The surface that this binder covered on CDP-paratose 2-epimerase, from Armatimonadota, combined a helix rich in leucine and phenylalanine, a pair of strands bearing aromatic and basic side chains, and neighbouring loops of proline and glycine. The binder was a three-helix minibinder of 90 residues. All structures and outcomes came from computation rather than experiment.

Target sequence: MKEYRLERSTTVRRPLEEVFQFFSAAENLQAITPPELQFEILTPLPIQMAVGTVIDYRIRLCGIPFYWQTEIVAWEPNRMFIDVQKKGPYRKWEHTHRFYERGRITLVEDEVVYAVPGGPLAPVLHRLFVGARVQRIFDYREAQIKFLLEGSSTR

Starting binder sequence: RELTPKEFVRALKKAFEEIVREALAKTNLDEEGKRRLTEREKREFIRAFKKLLKELEENGMEPLSPEEKRKARKKFRDLEKEFKKVMNEQ

Backbone model:
Amino acid sequence: MKEYRLERSTTVRRPLEEVFQFFSAAENLQAITPPELQFEILTPLPIQMAVGTVIDYRIRLCGIPFYWQTEIVAWEPNRMFIDVQKKGPYRKWEHTHRFYERGRITLVEDEVVYAVPGGPLAPVLHRLFVGARVQRIFDYREAQIKFLLEGSSTR
Amino acid sequence: RELTPKEFVRALKKAFEEIVREALAKTNLDEEGKRRLTEREKREFIRAFKKLLKELEENGMEPLSPEEKRKARKKFRDLEKEFKKVMNEQ
């Protein structure tokens, strides 16, 4: 099974605790997900974030709904957390979030290890669609985090 | 922008053509041999796509309503049909 890895880093001009609190509220994940995915949290809100927490989502790709279930497997307030796909469109999706304080700003690091379904088609699917979609997800996420936490960049 | 199903399968066909071109470049086949290789690769590409769609259907629907499941299954069937159509165009 071929695994792919994405590593992203961005800065947010807000205190570490404020940034982590934003990510600890599951409802905020929808706001930082590209709108074309129509990401919808199915698990009743509010959600208590802790190791073992399971969150159900729905996304849409080309009008087709997909169920996505993730589990929190590590939770260290103001430091890091890890969520893994239990069921969903990927063969594997493991997302590590790390938070560091750098003076008056917070460094947010994302590492995703993922694998694409489709057996012999998987490399083709990754090259044509999946790789760019994963990049788009994090491009949008980083822009939205700054917009929502640092105030309006569109003033 | 979200790809339409048609745009999606057309991109897969283009990738198939590149795969076959690369495979043919590694051989010294005559025209009959090239045709047979192309047809074999086409059949395997279609089979892999059908298997992918079945896997996505089985893994992506569990908590969906019966109506949503029915609509998604129809879209997968339509996507499979469109893919076969595109792959068989010359």
């Amino acid at each position: 099974m071929k695994e792919y890895r994405l590593e992203r880093s961005t800065t947010v001009r807000r205190p570490l605790e404020e940034v982590f609190q934003f990510f600890s509220a599951a409802e905020n994940l929808q706001a930082i997900t590209p709108p074309e995915l129509q990401f919808e949290i199915l698990t009743p809100l509010p959600i208590q974030m802790a190791v073992g927490t399971v969150i159900d989502y729905r996304i849409r790709l080309c009008g087709i709904p997909f169920y996505w279930q993730t589990e929190i497997v590590a939770w260290e307030p103001n430091r890091m957390f890890i969520d893994v796909q239990k069921k969903g469109p990927y063969r594997k999706w493991e997302h590590t979030h790390r938070f560091y304080e750098r003076g008056r700003i917070t460094l947010v690091e994302d590492e995703v290890v993922y694998a694409v379904p489709g057996g012999p088609l998987a490399p083709v699917l990754h090259r044509l669609f999946v790789g760019a979609r994963v990049q788009r997800i994090f491009d949008y996420r980083e822009a939205q985090i700054k917009f929502l936490l640092e105030g309006s960049s569109t003033r | 922008r979200e790809l339409t199903p048609k745009e999606f399968v057309r991109a897969l066909k283009k990738a198939f053509e590149e795969i076959v071109r690369e495979a043919l470049a590694k051989t010294n086949l005559d025209e009959e041999g090239k045709r047979r290789l192309t047809e074999r690769e086409k059949r395997e590409f279609i089979r892999a796509f059908k298997k992918l769609l079945k896997e996505l259907e089985e893994n992506g629907m569990e908590p969906l309503s019966p109506e949503e499941k029915r609509k998604a299954r129809k879209k997968f069937r339509d996507l499979e049909k469109e893919f076969k159509k595109v792959m068989n165009e010359q």

Each candidate was made by editing the reference, meaning the best binder up to that point, which at first was the starting design.

## Candidate 1: positions 3 and 55

Where leucine 3 to glutamine and glutamate 55 to histidine were made, the binder's predicted affinity was roughly preserved. Gln3 lay against the target's Phe129, as leucine had. His55 gave up a salt bridge to target Arg91, instead packing against Arg91 and Pro117 and hydrogen-bonding to the Tyr90 backbone. The exchanges may have balanced out, and the starting design remained the reference.

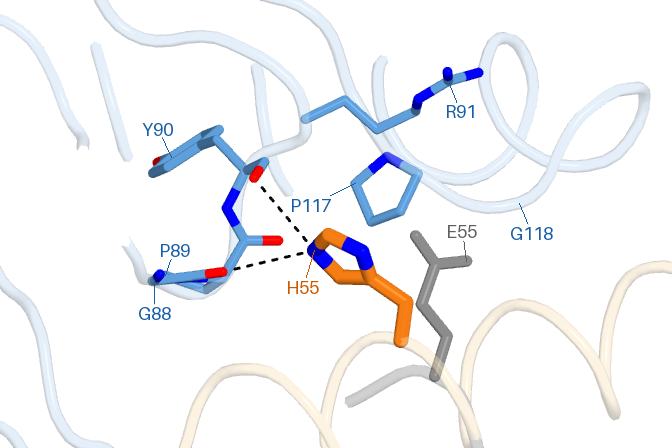
Glutamate 55 to histidine, with the old side chain gray, the new one orange, and target residues including Tyr90, Arg91 and Pro117 blue. These views use one predicted model apiece and draw its polar contacts as dashes; only those that persist from model to model count as bonds in the text.

## Candidate 2: positions 45 and 76

With phenylalanine 45 to leucine and phenylalanine 76 to lysine, the modelled interaction suffered badly. Leu45 still reached the target's Leu121, but Lys76 lost the ring's packing against target Ile64 and Phe66. A charged side chain is a poor partner for that nonpolar pair, although the smaller residue at 45 may also have mattered. Neither edit was kept.

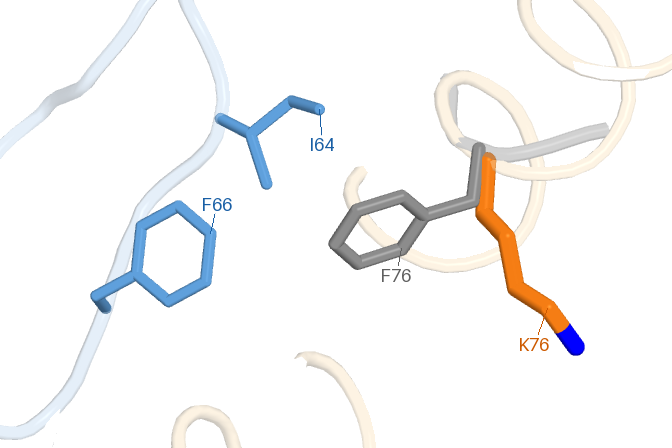
Phenylalanine 76 to lysine, beside target Ile64 and Phe66.

## Candidate 3: positions 52 and 60

The candidate with leucine 52 to phenylalanine and glycine 60 to threonine was predicted to bind the target better. Phe52 met the same target residues as leucine (Pro117, Gly118, Leu121 and Leu125), perhaps filling the space more fully. Thr60 kept glycine's backbone hydrogen bond with target Tyr67 and added packing against Phe66 and Gly88. Either edit could have supplied the gain, and both entered the reference.

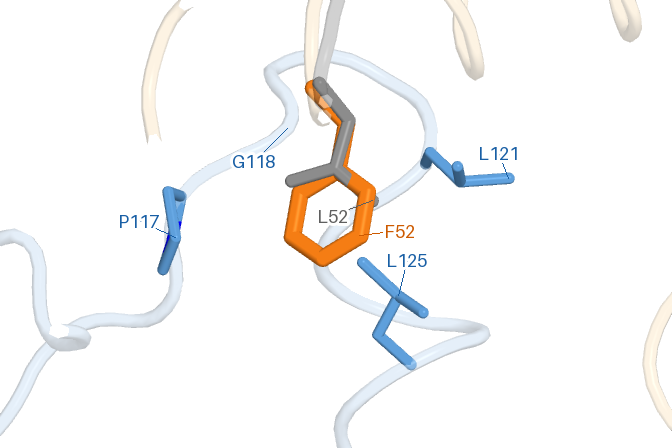
Leucine 52 to phenylalanine, among target Pro117, Gly118, Leu121 and Leu125.

## Candidate 4: positions 8 and 11

What happened with phenylalanine 8 to histidine and alanine 11 to glycine was that predicted binding went down sharply. Both original residues had rested on the target's Phe129. The candidate could not be placed reliably on the target, leaving no new contacts to read. Histidine is more polar than phenylalanine and glycine tends to loosen a helix, so either may have undermined this patch. Both were discarded.

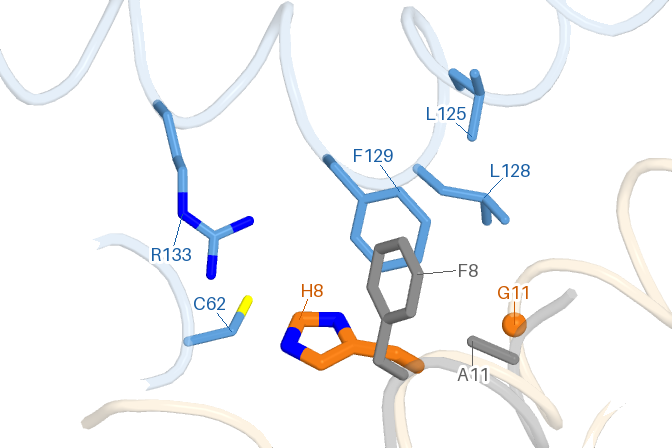
Phenylalanine 8 to histidine and alanine 11 to glycine, near target Cys62, Leu125 and Phe129.

## Candidate 5: positions 2 and 71

For computed binding, glutamate 2 to glutamine together with lysine 71 to glutamate was beneficial. Gln2 surrendered a salt bridge to the target's Arg133 but kept a hydrogen bond to the Cys62 backbone, added others to the backbones of Glu36 and Arg60, and packed against Glu36 and Leu61. Lys71 had made no lasting contact, whereas Glu71 paired with target Arg60 and touched Pro65. The charge reversal plausibly suited this basic strand, though its share was not isolated. Both edits were carried forward.

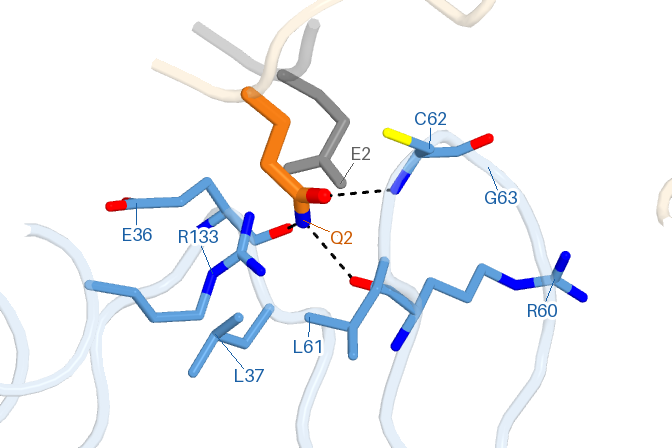
Glutamate 2 to glutamine, with target Glu36, Arg60, Leu61, Cys62 and Arg133.

## Candidate 6: positions 60 and 63

Consider threonine 60 to methionine with proline 63 to tryptophan, which greatly worsened predicted binding. Thr60 had fitted against the target's Phe66, Gly88 and Pro89 while its backbone bonded to Tyr67, on which the binder's Pro63 also rested. No trustworthy arrangement of the complex emerged. The larger side chains may have crowded a place where the backbones ran close, and the reference stood.

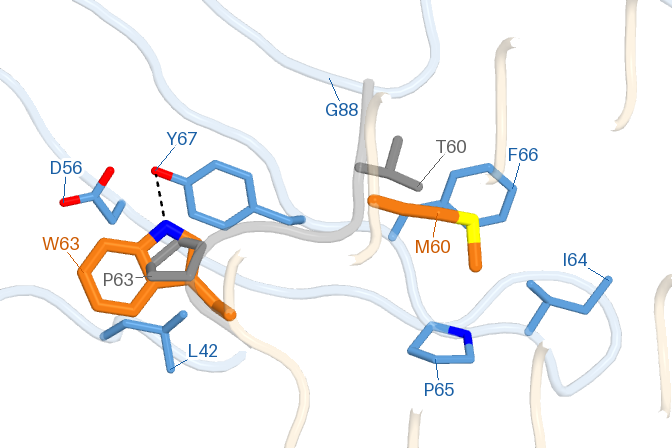
Threonine 60 to methionine and proline 63 to tryptophan, near target Phe66, Tyr67 and Gly88.

## Candidate 7: positions 60 and 62

Where threonine 60 to tryptophan and glutamate 62 to histidine were made, modelled affinity fell steeply. Trp60 lay on the target's Ile64 and Phe66 but lost the backbone bond to Tyr67 and the contacts with Gly88 and Pro89. Glu62 had only grazed target Tyr67, and His62 found no regular partner. Together with candidate 6, this suggested limited room at position 60. The edits were dropped.

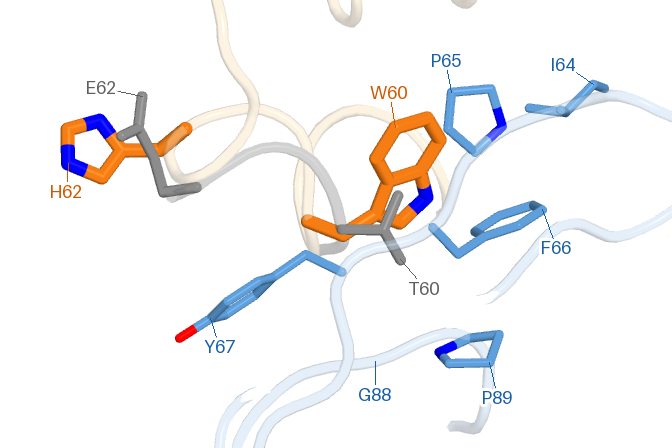
Threonine 60 to tryptophan and glutamate 62 to histidine, beside target Ile64, Phe66 and Tyr67.

## Candidate 8: positions 48 and 55

With alanine 48 to methionine and glutamate 55 to leucine, the predicted interaction suffered heavily. Met48 packed against the target's Pro120 and Leu121, which alanine had scarcely reached. Leu55, however, lost glutamate's hydrogen bond to the backbone of target Gly118 and most of its contact with Pro117. The binder's Phe45 also came off target Leu121. The added nonpolar surface apparently failed to repay these losses, and neither edit was retained.

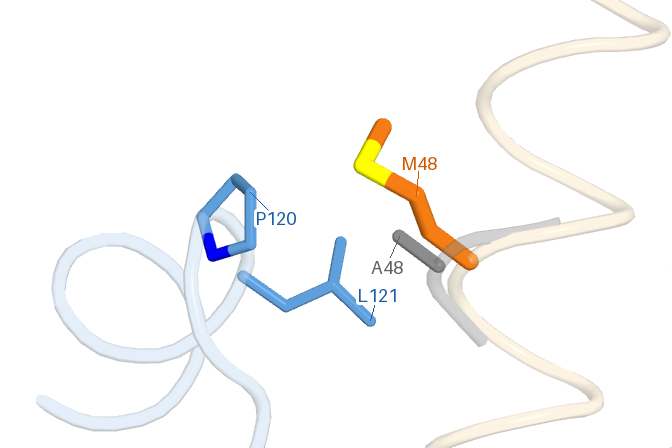
Alanine 48 to methionine, next to target Pro120 and Leu121.

## Candidate 9: positions 3, 48, 68 and 76

The candidate combining leucine 3 to proline, alanine 48 to aspartate, glutamate 68 to aspartate and phenylalanine 76 to histidine was computed to bind better. Pro3 kept contact with the target's Phe129 and added Cys62, while Asp48 settled against target Pro120 and Leu121. Asp68 formed salt bridges with target Arg58 and Arg60, where the reference's glutamate had bridged only to Arg58. His76 merely brushed target Ile64 and Phe66, so gains such as fuller charge pairing may have outweighed lost packing. All four edits joined the reference.

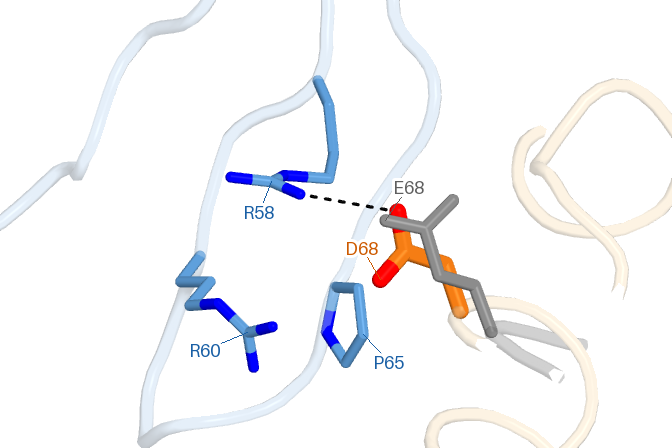
Glutamate 68 to aspartate, with target Arg58, Arg60 and Pro65.

## Candidate 10: positions 11 and 45

With alanine 11 to isoleucine and phenylalanine 45 to isoleucine, expected binding went far down. Ile11 reached the target's Leu128 as well as Phe129, but Ile45 lost hold of target Leu121. The binder's Leu12 also moved from target Phe129 to Leu125. Isoleucine branches close to the backbone and may have disturbed helix packing at either position. The reference was unchanged.

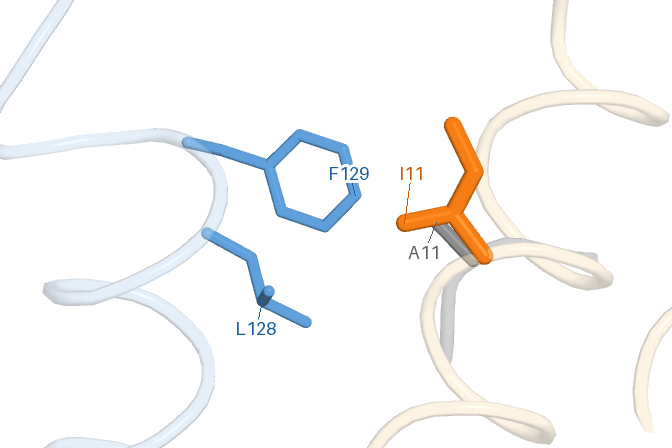
Alanine 11 to isoleucine, beside target Leu128 and Phe129.

## Candidate 11: positions 45 and 55

For predicted binding, phenylalanine 45 to leucine with glutamate 55 to phenylalanine was strongly detrimental. Leu45 kept only a glancing contact with the target's Leu121. Phe55 spread over target Tyr90, Arg91 and Pro117, but its ring could not replace the hydrogen bond to Gly118. The edits were rejected. Candidates 2 and 10 had also replaced Phe45, which suggested that this ring mattered, although another edit always accompanied its removal.

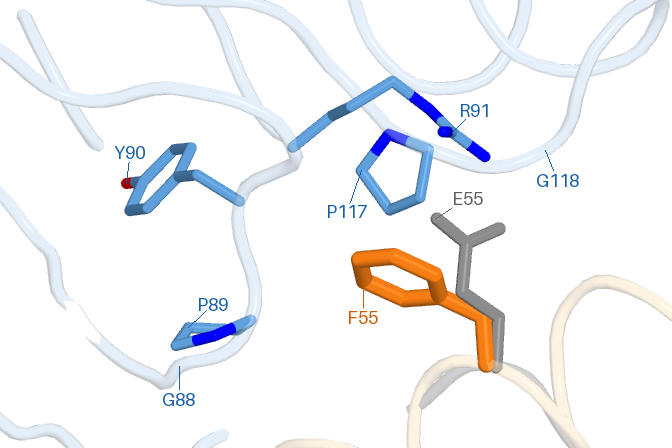
Glutamate 55 to phenylalanine, near target Tyr90, Arg91, Pro117 and Gly118.

## Candidate 12: positions 41 and 52

Consider glutamate 41 to lysine with phenylalanine 52 to leucine, which left modelled binding about where it was. Position 41 had no persistent target contact with either charge, and Leu52 covered target Pro117, Gly118 and Leu125 just as the ring had. Either hydrophobic residue seemed adequate, hinting that Thr60 had mattered more in candidate 3. The reference kept Glu41 and Phe52.

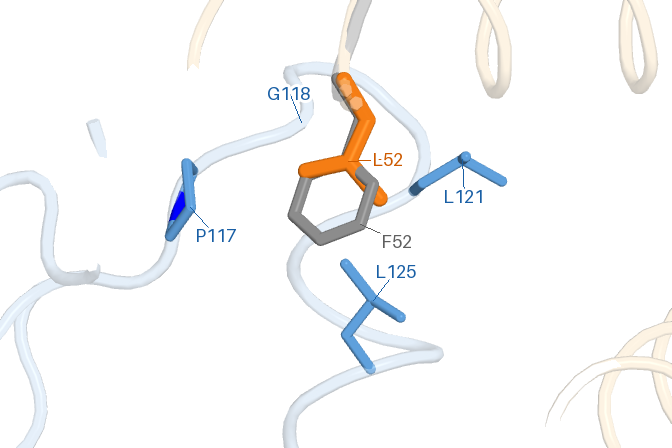
Phenylalanine 52 to leucine, among target Pro117, Gly118, Leu121 and Leu125.

## Candidate 13: positions 2, 52, 72 and 79

Where glutamine 2 to asparagine, phenylalanine 52 to leucine, alanine 72 to glutamine and leucine 79 to proline were made, predicted affinity dropped sharply. The shorter Asn2 touched the target's Cys62 and bonded to Arg133, but lost glutamine's hydrogen bonds to the target backbone. Leu52 preserved its contacts, while Gln72 lost alanine's fit against target Pro65. Pro79 gave up a faint contact with target Ile64 and may have distorted the binder's third helix. Several causes were thus possible, and no edit was kept.

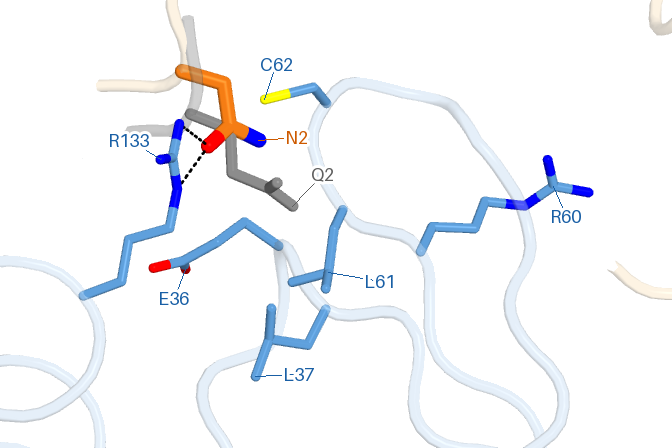
Glutamine 2 to asparagine, with target Glu36, Arg60, Cys62 and Arg133.

## Candidate 14: positions 18 and 64

With glutamate 18 to methionine and leucine 64 to isoleucine, the computed interaction suffered severely. In the reference, Glu18 had no stable target partner, whereas Leu64 nestled among target Arg58, Pro65 and Tyr67. Altered branching might have spoiled that fit, but the candidate yielded no dependable pose, so contacts could not settle the cause. Both edits were set aside.

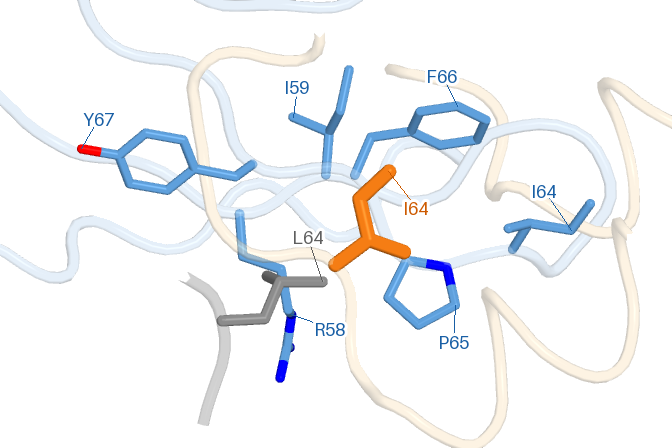
Leucine 64 to isoleucine, laid onto the reference's pose near target Arg58, Pro65 and Tyr67.

## Candidate 15: positions 2, 8, 55 and 79

The candidate with glutamine 2 to serine, phenylalanine 8 to glutamine, glutamate 55 to arginine and leucine 79 to phenylalanine was predicted to bind far worse. Ser2 lost glutamine's hydrogen bonds, and Gln8 lost the ring's packing against target Leu125 and Phe129. Arg55 still touched target Pro117 but no longer bonded to Gly118, while Phe79 pressed on target Ile64. The binder shifted, and its Pro3 and Ala11 also left target Phe129, suggesting that its amino-terminal end had come loose. None of the edits was adopted.

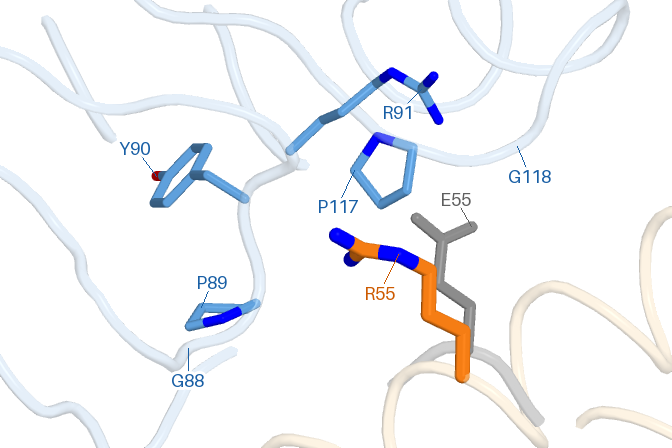
Glutamate 55 to arginine, near target Arg91, Pro117 and Gly118.

## Candidate 16: positions 52 and 76

What happened with phenylalanine 52 to leucine and histidine 76 to tyrosine was that modelled binding went down a long way. Leu52 retained the ring's partners and added target Leu121. Tyr76 packed against target Ile64, which histidine had only skimmed, but the binder's Ala11 and Phe45 lost target Phe129 and Leu121, respectively. Since Leu52 was tolerated in candidate 12, tyrosine was the likelier cause, perhaps through its hydroxyl, given that earlier references had carried phenylalanine there. The reference stood.

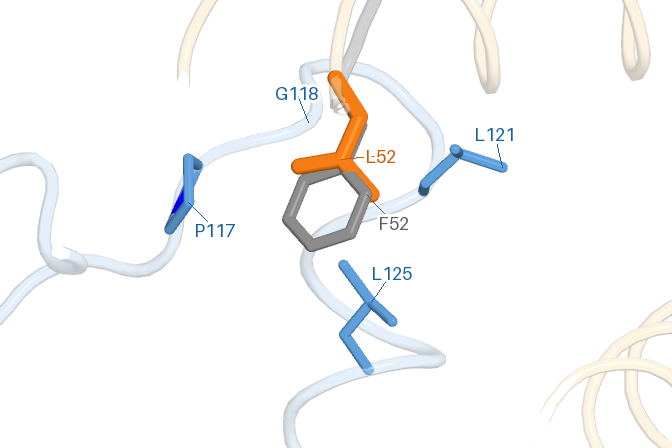
Phenylalanine 52 to leucine, beside target Pro117, Gly118, Leu121 and Leu125.

## Candidate 17: positions 16 and 63

For predicted binding, phenylalanine 16 to leucine with proline 63 to glycine was beneficial. Phe16 had made no consistent contact, whereas Leu16 reached the target's Leu121, which the binder's Phe45 now left. The binder's Leu12 moved from target Phe129 to Val124 and Leu125, and its Ala15 met target Leu128. The new glycine traded proline's packing on target Tyr67 for light contact with Tyr67 and Leu42. Closer seating of the first helix or a more flexible loop could have explained the gain. Both edits were kept.

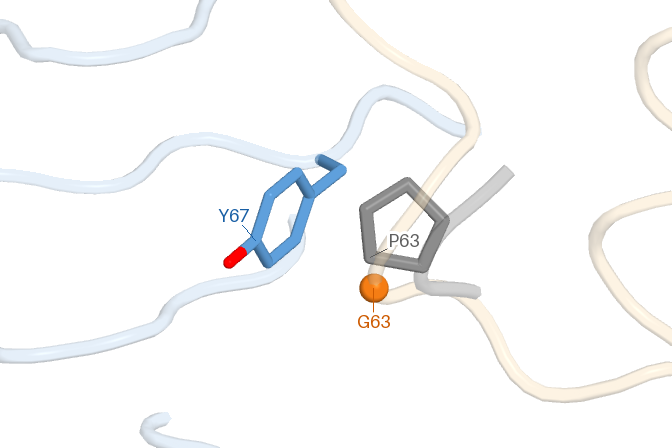
Proline 63 to glycine, beside target Tyr67.

## The resulting design

Candidate 17 was the best design overall and was predicted to bind far better than the start. It carried the edits of candidates 3, 5, 9 and 17.

Final binder sequence: RQPTPKEFVRALKKALEEIVREALAKTNLDEEGKRRLTEREKREFIRDFKKFLKELEENTMEGLSPEDKREARKKHRDLEKEFKKVMNEQ

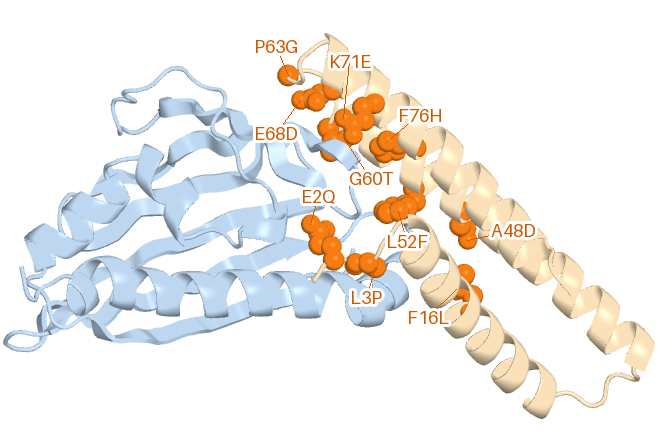
The whole final complex, with the target pale blue, the binder pale orange, and side chains that differ from the start as orange spheres.

The predictions favored nonpolar cover for the target's helix from Leu121 to Phe129, supplied by binder Pro3, Phe8, Ala11, Leu12, Ala15, Leu16 and Phe49, with phenylalanine or leucine at 52. Along the target's strands, they favored acidic residues at binder positions 68 and 71, facing target Arg58 and Arg60, and close packing from binder Leu56, Leu64 and Ala72. The preferred polar contacts came from a glutamine at 2, long enough to reach the target backbone, a glutamate at 55 near target Arg91, and a compact threonine at 60 that preserved the backbone bond to target Tyr67.

Because edits always came in groups, the cautions remained inferences. The predictions disfavored candidates with bulk at binder position 60, polar residues at 8, shorter side chains at 2, leucine, phenylalanine or arginine at 55, and lysine or tyrosine at 76. They also favored keeping Phe45, even though its direct target contact had faded in the final design.